The target is restriction endonuclease subunit S from Bacteroidales, or possibly one domain of it.

Target sequence: MIYNEYGNNIIEYIGHYTQLPDGWTFCRLDQIIGYEQSTAYIVESTAYDDSYSTPVLTAGKSFIIGYTNEATGIYSNLPCIIFDDFTTDSKLVDFPFKVKSSAMKILKVHKDIEVDYVAMFMSITKLVGDTHKRYWISEYSKLEIPIPSKAEQKRIIHAIHGIFTQLDLIMESL

Starting minibinder sequence: DEYRKLLMEAIYIYSMVLDIIAKEEGYTEEEKEERFDNIVISLAKMSVEELKKAIEAGEKFLSQ

In silico complex, binder last:
Amino acid sequence: MIYNEYGNNIIEYIGHYTQLPDGWTFCRLDQIIGYEQSTAYIVESTAYDDSYSTPVLTAGKSFIIGYTNEATGIYSNLPCIIFDDFTTDSKLVDFPFKVKSSAMKILKVHKDIEVDYVAMFMSITKLVGDTHKRYWISEYSKLEIPIPSKAEQKRIIHAIHGIFTQLDLIMESL
Amino acid sequence: DEYRKLLMEAIYIYSMVLDIIAKEEGYTEEEKEERFDNIVISLAKMSVEELKKAIEAGEKFLSQ
């Protein structure tokens, strides 16, 4: 268990090892992710309608909270990761969207790193705390992720997707 | 959720463990791939408690 500069525990942080295989390296998330504020993509109206084409996202419990017909401020530089600066929840997104509020940050993974690999790491890496703090993106972005070759990244992604598909099928049959 | 997070974490750890062993033992890429698939299946058969122990063991291996 390790602590960030604010004394929070990071219980499920897999980047805390003293050795890596040859061909693997530690990178800080901010070295491989471009960070963008979501301000330009916030919906102006909450008059949502399921017949509209543009989803409005949060990274919280309800991923898509509605659809909008607004024609401007649609984020389309895909795929990307949306990140909730208060909860540290994140989601991989591969469709155009708008967001509910400035709590959402938009992350672009460096082209030489598989976005799924980073998204999966982030899904198991959470800063522990009882209170939401606006500072979490700057603290979270300093966490280190172990990066293998692109081939190895793809192998890990395929294994996780494949086994989770099998688990989903099993759970449906119960 | 807890189970899936532990399984994902174990897969990350054991991919690294396997890469170290594969280099030491001189596995071909085909041999490494087959062993990785078998590792993933084995991890997926574990309980939450077994996954926690496997993660701890893998972390110790990586800390040497």

All the structures and binding effects described here are computed, not measured.

Problem: How does the L62R mutant stack up on binding against the starting design, our first template?

Solution: Behind it, by prediction. The binder's L62, at the end of helix 3, rests against the target's Y17 and shares a backbone hydrogen bond with target Q19. The arginine cannot be placed reliably, so its contacts are unknown, though a charged side chain may be a poor substitute for leucine beside that aromatic ring.

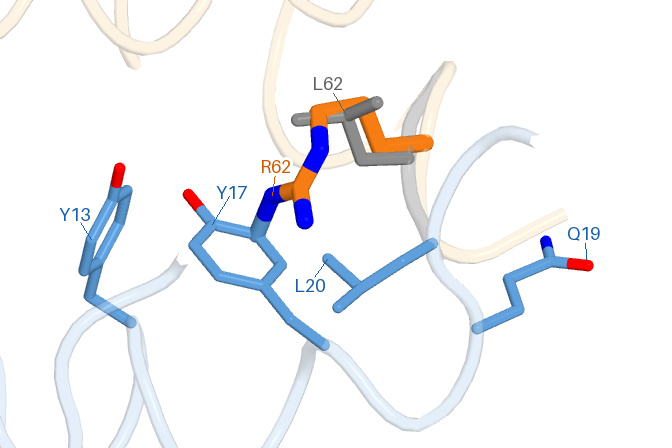
L62R near target Y13, Y17, Q19 and L20, with the old side chain in gray, the new one in orange and target residues in blue. Here and below, any dashes link polar atoms that lie close in one sampled model; a bond that most other predictions lack is treated as absent in the text.

Problem: Would the E9F mutant bind more weakly than the template, or more strongly?

Solution: Probably neither; the predictions are roughly equal. In helix 1, the binder's E9 lies against the target's I14 and I124. Phenylalanine keeps I124 and trades I14 for target I11, while binder M16 loses touch with target P146. Matching hydrophobic neighbours with a hydrophobic ring brings no evident gain, and the template stays.

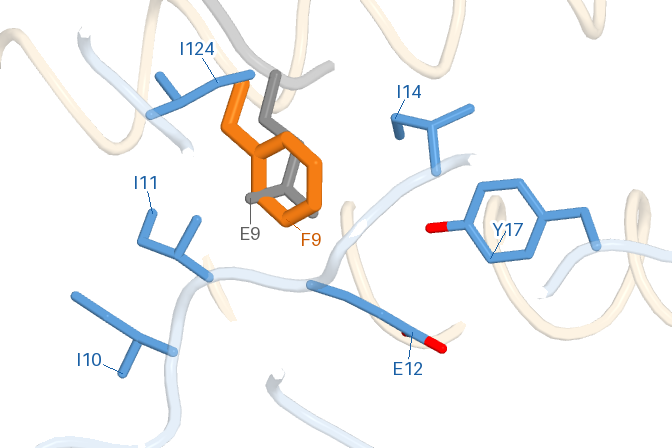
E9F with target residues including I11, I14 and I124.

Problem: Is V40I favourable or unfavourable for binding?

Solution: Neither; it looks neutral in the model. The binder's V40, on helix 2, meets the target's I163. Isoleucine, one carbon larger, also reaches target A159, and binder R4 picks up target L167. The added contact makes no clear difference, so valine stays.

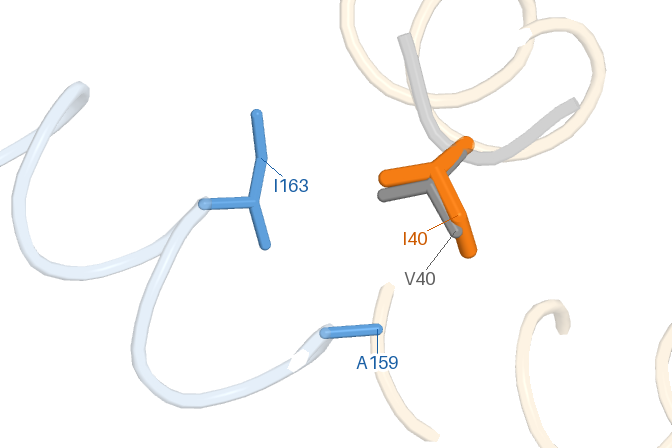
V40I beside target A159 and I163.

Problem: How does the R4K mutant compare with the template on binding?

Solution: They are predicted to be roughly level. The binder's R4, early in helix 1, lies along the target's F164 and forms a salt bridge with its D168. Lysine, another long chain with a positive tip, does both jobs. Elsewhere, target R155 switches its salt bridge from binder E29 to binder D19. The template keeps arginine.

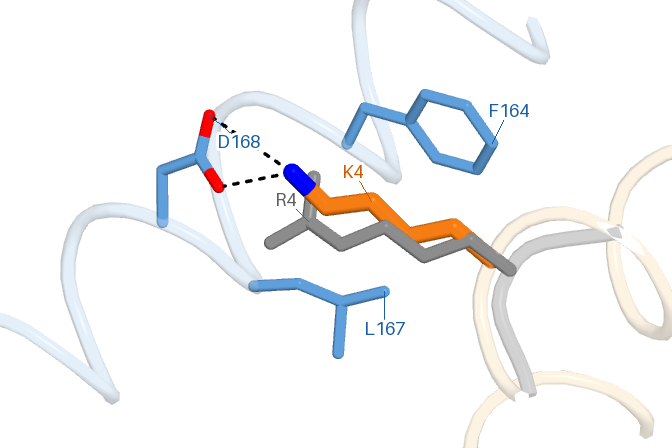
R4K beside target F164, L167 and D168.

Problem: Would E9G weaken binding or strengthen it?

Solution: Strengthen it, and by a large predicted margin. The binder's glutamate sits against the target's I14 and I124, whereas glycine only grazes I124. No new contact explains the gain. Removing a charge from hydrophobic surroundings may help, but phenylalanine does that too without benefit, so relief from crowding is the more plausible reading. E9G joins the template.

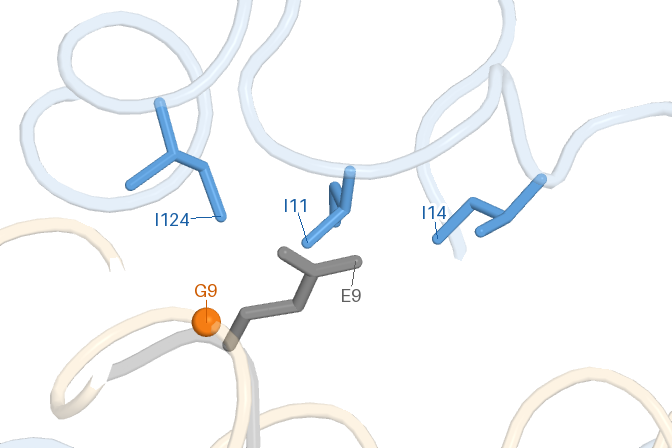
E9G near target I11, I14 and I124.

Problem: Does Y3W help or hurt binding?

Solution: It is predicted to hurt. The binder's Y3 only brushes the target's L167, and tryptophan makes fuller contact there. Binder I55 also gains target I11, but binder L7 comes away from target I163. The bigger ring may shift how helix 1 sits, at a cost that outweighs the new contacts.

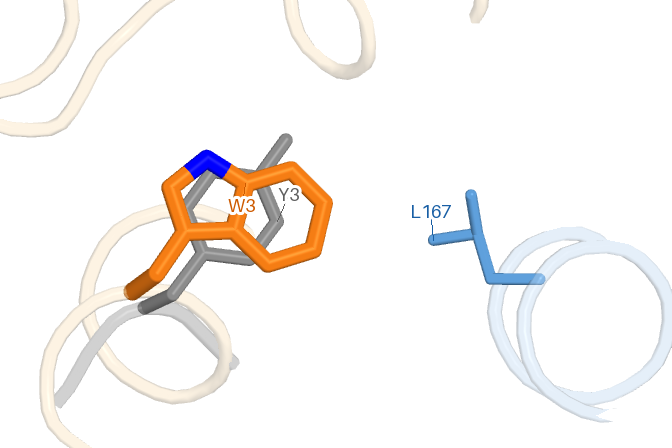
Y3W beside target L167.

Problem: Where does the E24H mutant stand against the template on binding?

Solution: Behind it in the prediction. At this position in the binder's helix 1, neither glutamate nor histidine keeps up any contact with the target. The only contact change is that binder M16 gains target I14, so the contacts do not explain the result.

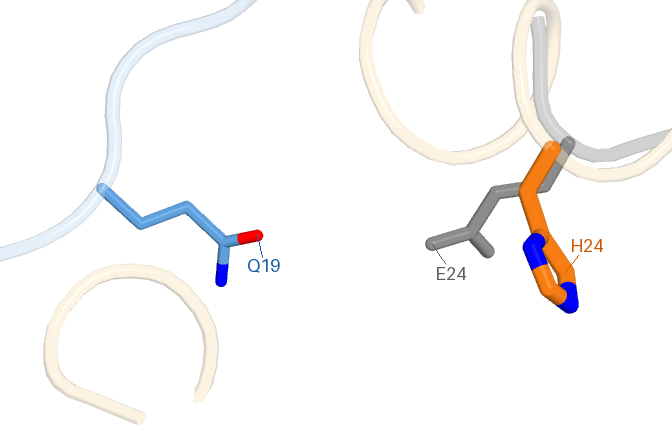
E24H shown with target Q19.

Problem: Would the G9Y/I20S/L62F mutant bind more weakly than the template, or more strongly?

Solution: Far more weakly, the model suggests. Binder Y9 fills the space glycine leaves open, touching the target's Y13, I14 and I124 and hydrogen bonding to its G15 backbone. Binder I20 spans target Q19, L20 and P21, but serine reaches only P21. Binder F62 leaves target Y17 for Q19 and P21 and gives up the backbone hydrogen bond to Q19. Any of these edits could contribute, and this mutant cannot separate them.

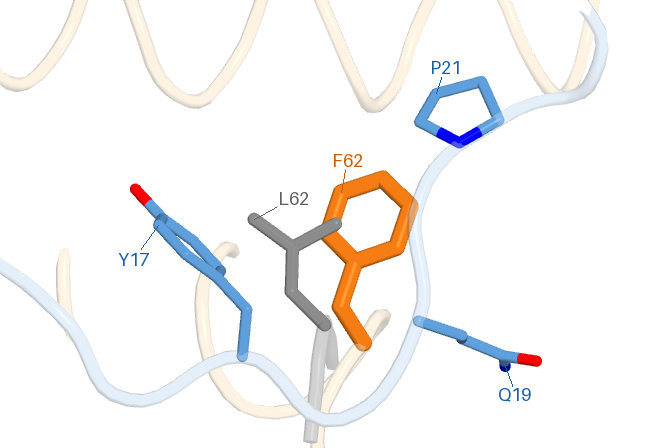
L62F near target Y17, Q19 and P21.

Problem: Is R4E/D19S/K23Y favourable or unfavourable for binding?

Solution: Unfavourable, as computed. Two salt bridges disappear from helix 1: binder R4 to target D168, and binder K23 to target D22. The replacements still touch target F164 and D22 respectively. Binder S19 stays against target P21 but lacks the aspartate's hydrogen bond to target W24. Losing positive partners for two acidic residues is a plausible cause, though no edit is isolated here.

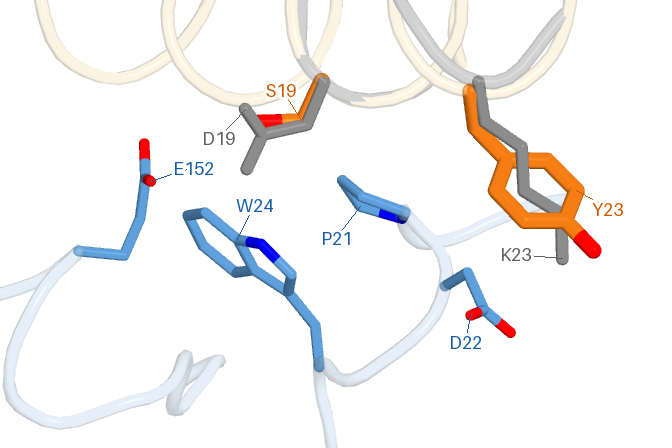
D19S and K23Y near target P21, D22, W24 and E152.

Problem: How does D19S alone stack up against the template?

Solution: Roughly level in predicted binding. Serine keeps the contact with target P21 and loses the hydrogen bond to target W24, but it also removes a negative charge close to target E152. These effects may cancel. The template is unchanged, and suspicion for the previous mutant's decline moves to R4E, K23Y or the combination.

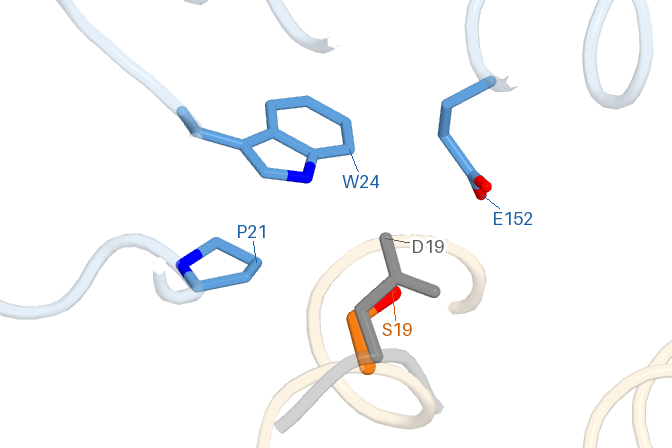
D19S near target P21, W24 and E152.

Problem: Would R4Y make binding weaker or stronger?

Solution: Much weaker, according to the prediction. Tyrosine touches the target's F164, L167 and D168, but offers D168 a neutral hydrogen bond in place of arginine's salt bridge. Binder L7 also loses target I163. Since lysine is tolerated here, positive charge seems to matter more than broad contact.

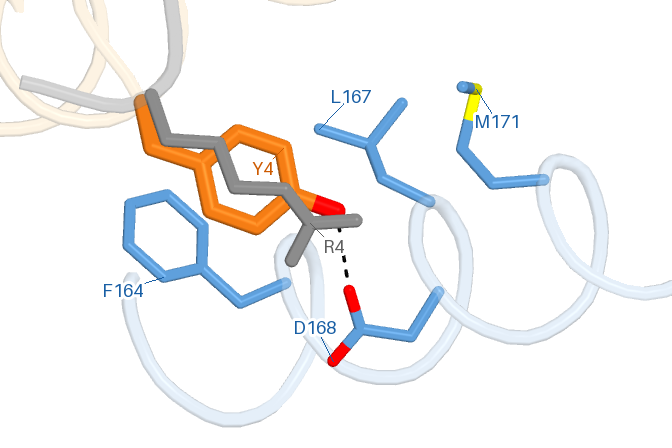
R4Y beside target F164, L167, D168 and M171.

Problem: Does R4M work for or against binding?

Solution: Strongly against, in the model. Methionine is long and flexible like arginine, but it cannot form a salt bridge with target D168. Its placement is too uncertain to say whether the contact with target F164 survives. The outcome again fits a preference for positive charge at binder position 4.

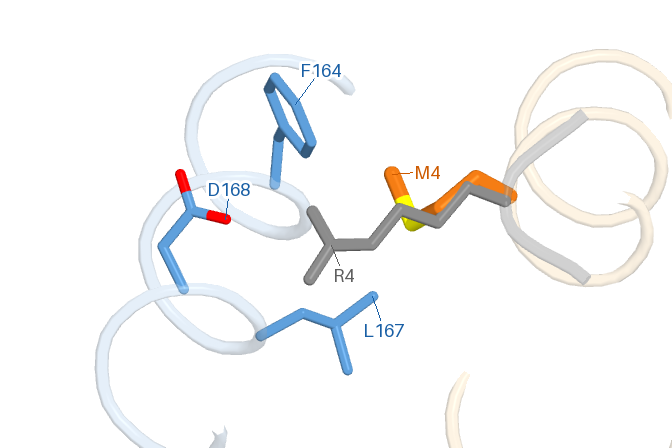
R4M near target F164, L167 and D168.

Problem: How does the I20N mutant measure up to the template on binding?

Solution: It is predicted to fall behind. The binder's I20 covers Q19, L20 and P21 in a target loop, while asparagine keeps only P21. Binder F61 also loses its backbone hydrogen bond to target Q19. A hydrophobic side chain here probably helps seat that loop against the binder.

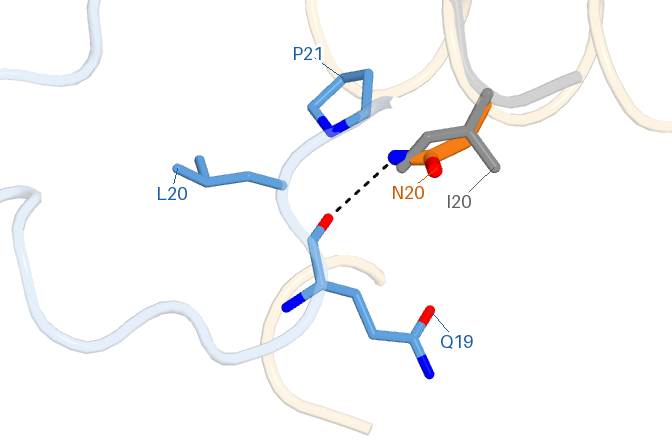
I20N beside target Q19, L20 and P21.

Problem: Would the G9I mutant hold the target less tightly than the template, or more?

Solution: Less tightly, by prediction. Isoleucine settles against target I124, which glycine hardly reaches, and binder K5 gains contact with the same residue. The hydrophobic pairing looks sensible, yet the result supports the idea that binder position 9 has little room for a side chain.

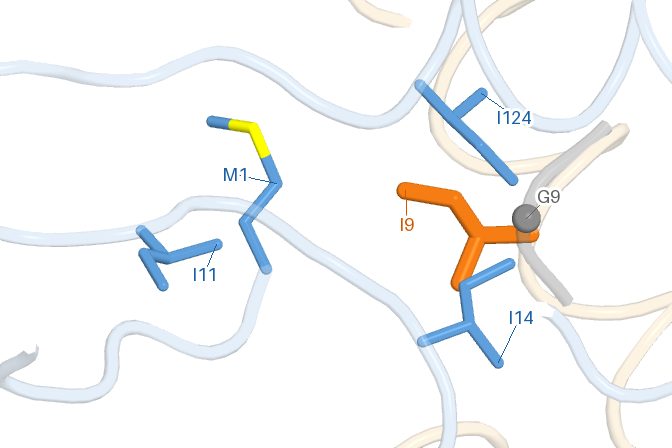
G9I near target M1, I11, I14 and I124.

Problem: Is Y12L/S15A/M16R favourable or unfavourable for binding?

Solution: Very unfavourable in the prediction. The binder's Y12, midway along helix 1, nestles among the target's I14, W24, Y117, M120, F121, I124 and P146 and hydrogen bonds to Y117. In this mutant, leucine touches only I124. Binder A15 keeps serine's contact with target I156. Binder R16 retains methionine's target neighbours P21, W24 and P146 and adds F26, bringing a charge into a hydrophobic patch. Binder L62 and S63 also lose backbone hydrogen bonds to target Q19 and T18 respectively. The blame cannot be divided from this mutant alone.

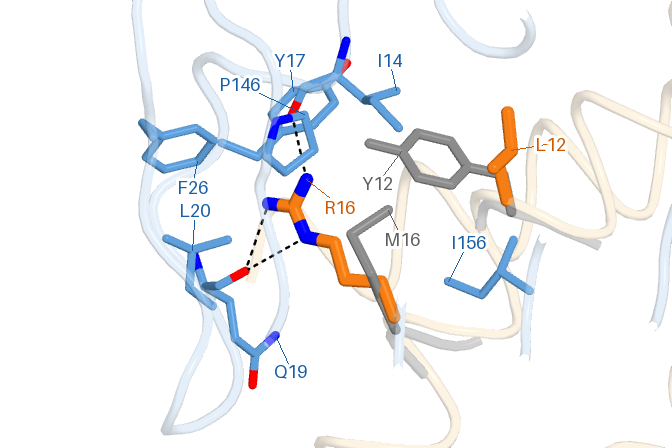
Y12L and M16R with target residues including I14, Y17, F26, P146 and I156.

Problem: How does the Y3V mutant fare against the template on binding?

Solution: It trails in the model. Valine gives up tyrosine's light touch on target L167, and binder L7 loses target I163, as it does with Y3W. With a larger and a smaller residue both doing worse, tyrosine may help position the start of helix 1 despite making little contact itself.

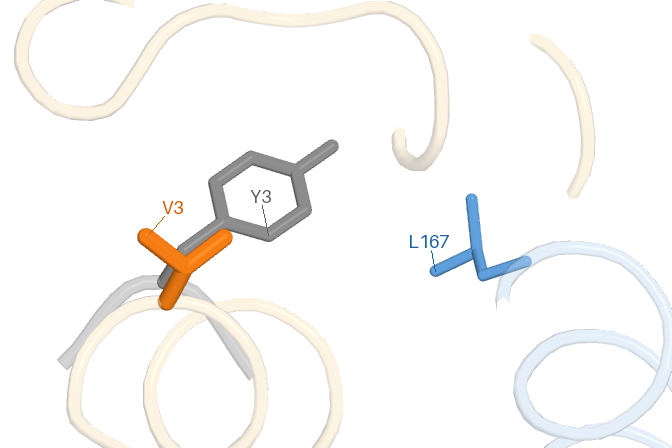
Y3V shown with target L167.

Problem: Would Y12L alone weaken binding or strengthen it?

Solution: Strengthen it, the model predicts. Leucine gives up tyrosine's hydrogen bond and some of its reach, but this time stays against the target's W24, Y117 and M120. On helix 2, binder F36 gains target I156 and binder V40 gains target A159, so the smaller side chain may let the binder settle closer. The earlier triple's large decline therefore seems to depend on S15A, M16R or both, with the new charge the likelier suspect. Y12L joins E9G in the template.

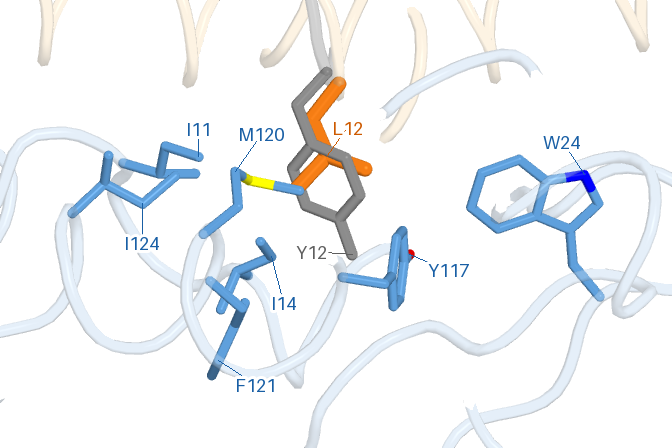
Y12L among target residues including W24, Y117, M120, F121 and I124.

Problem: Is D19S/L62M/S63N favourable or unfavourable for binding?

Solution: Favourable, as computed. Binder M62 preserves leucine's contact with target Y17 and its backbone hydrogen bonds with target T18 and Q19, and now also leans on Q19. Binder N63 keeps serine's backbone hydrogen bond to T18, while adding a bond to the T18 backbone and contact with Y17. Binder S19 again sheds both the bond to target W24 and the repulsion from target E152. D19S alone looks neutral on the previous template, which hints that the helix 3 edits matter, but neither is isolated. All three are kept.

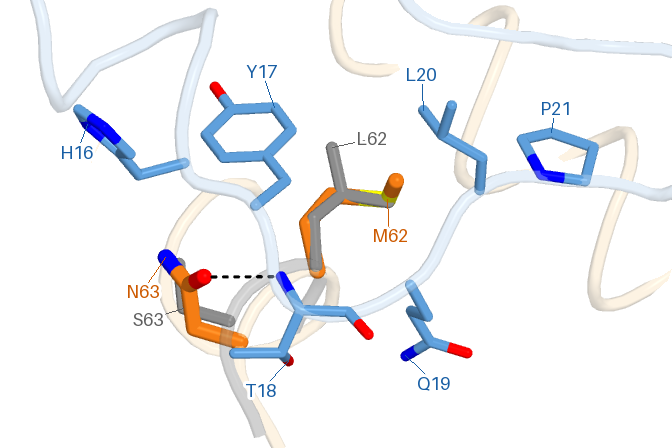
L62M and S63N with target residues including Y17, T18 and Q19.

The best design overall carries E9G/Y12L/D19S/L62M/S63N. It is predicted to bind far better than the starting design, and its interface is modelled with confidence.

Final sequence: DEYRKLLMGAILIYSMVLSIIAKEEGYTEEEKEERFDNIVISLAKMSVEELKKAIEAGEKFMNQ

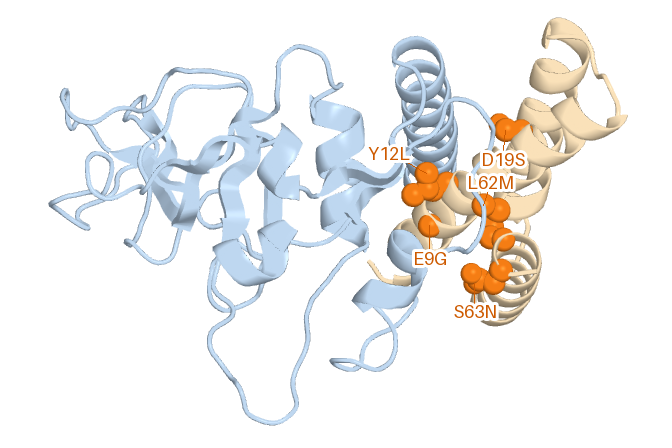
The whole final complex, with the target in pale blue, the binder in pale orange and side chains that differ from the start as orange spheres.

For this target, the predictions favour a binder whose first helix presents a hydrophobic face without excess bulk. Binder L7, M8 and I11 together cover the target's M120, I124, I160 and F164, while binder L12 and M16 meet the patch around target W24. Glycine is the best residue tried at position 9, leucine is preferred to tyrosine at 12, and isoleucine to asparagine at 20. Positive charges flank this face: arginine or lysine at 4 pairs with target D168, and lysine at 23 with target D22, although the latter is never tested alone. Position 19 accepts aspartate or serine.

On helix 2, binder F36, V40 and A44 add hydrophobic contact along the target helix bearing I156, A159 and I163. The end of helix 3 holds the target's Y17 to Q19 loop, where the predictions favour leucine or methionine at 62 with the backbone hydrogen bonds intact, and the best design pairs methionine with asparagine at 63.

The predictions argue against removing the binder's positive charge at 4, adding bulk at 9, or placing arginine at 62 and possibly 16. They also favour leaving binder Y3 and E24 alone, little as these touch the target. Extra contact is an unreliable guide here, since both single edits that improve predicted binding make a side chain smaller.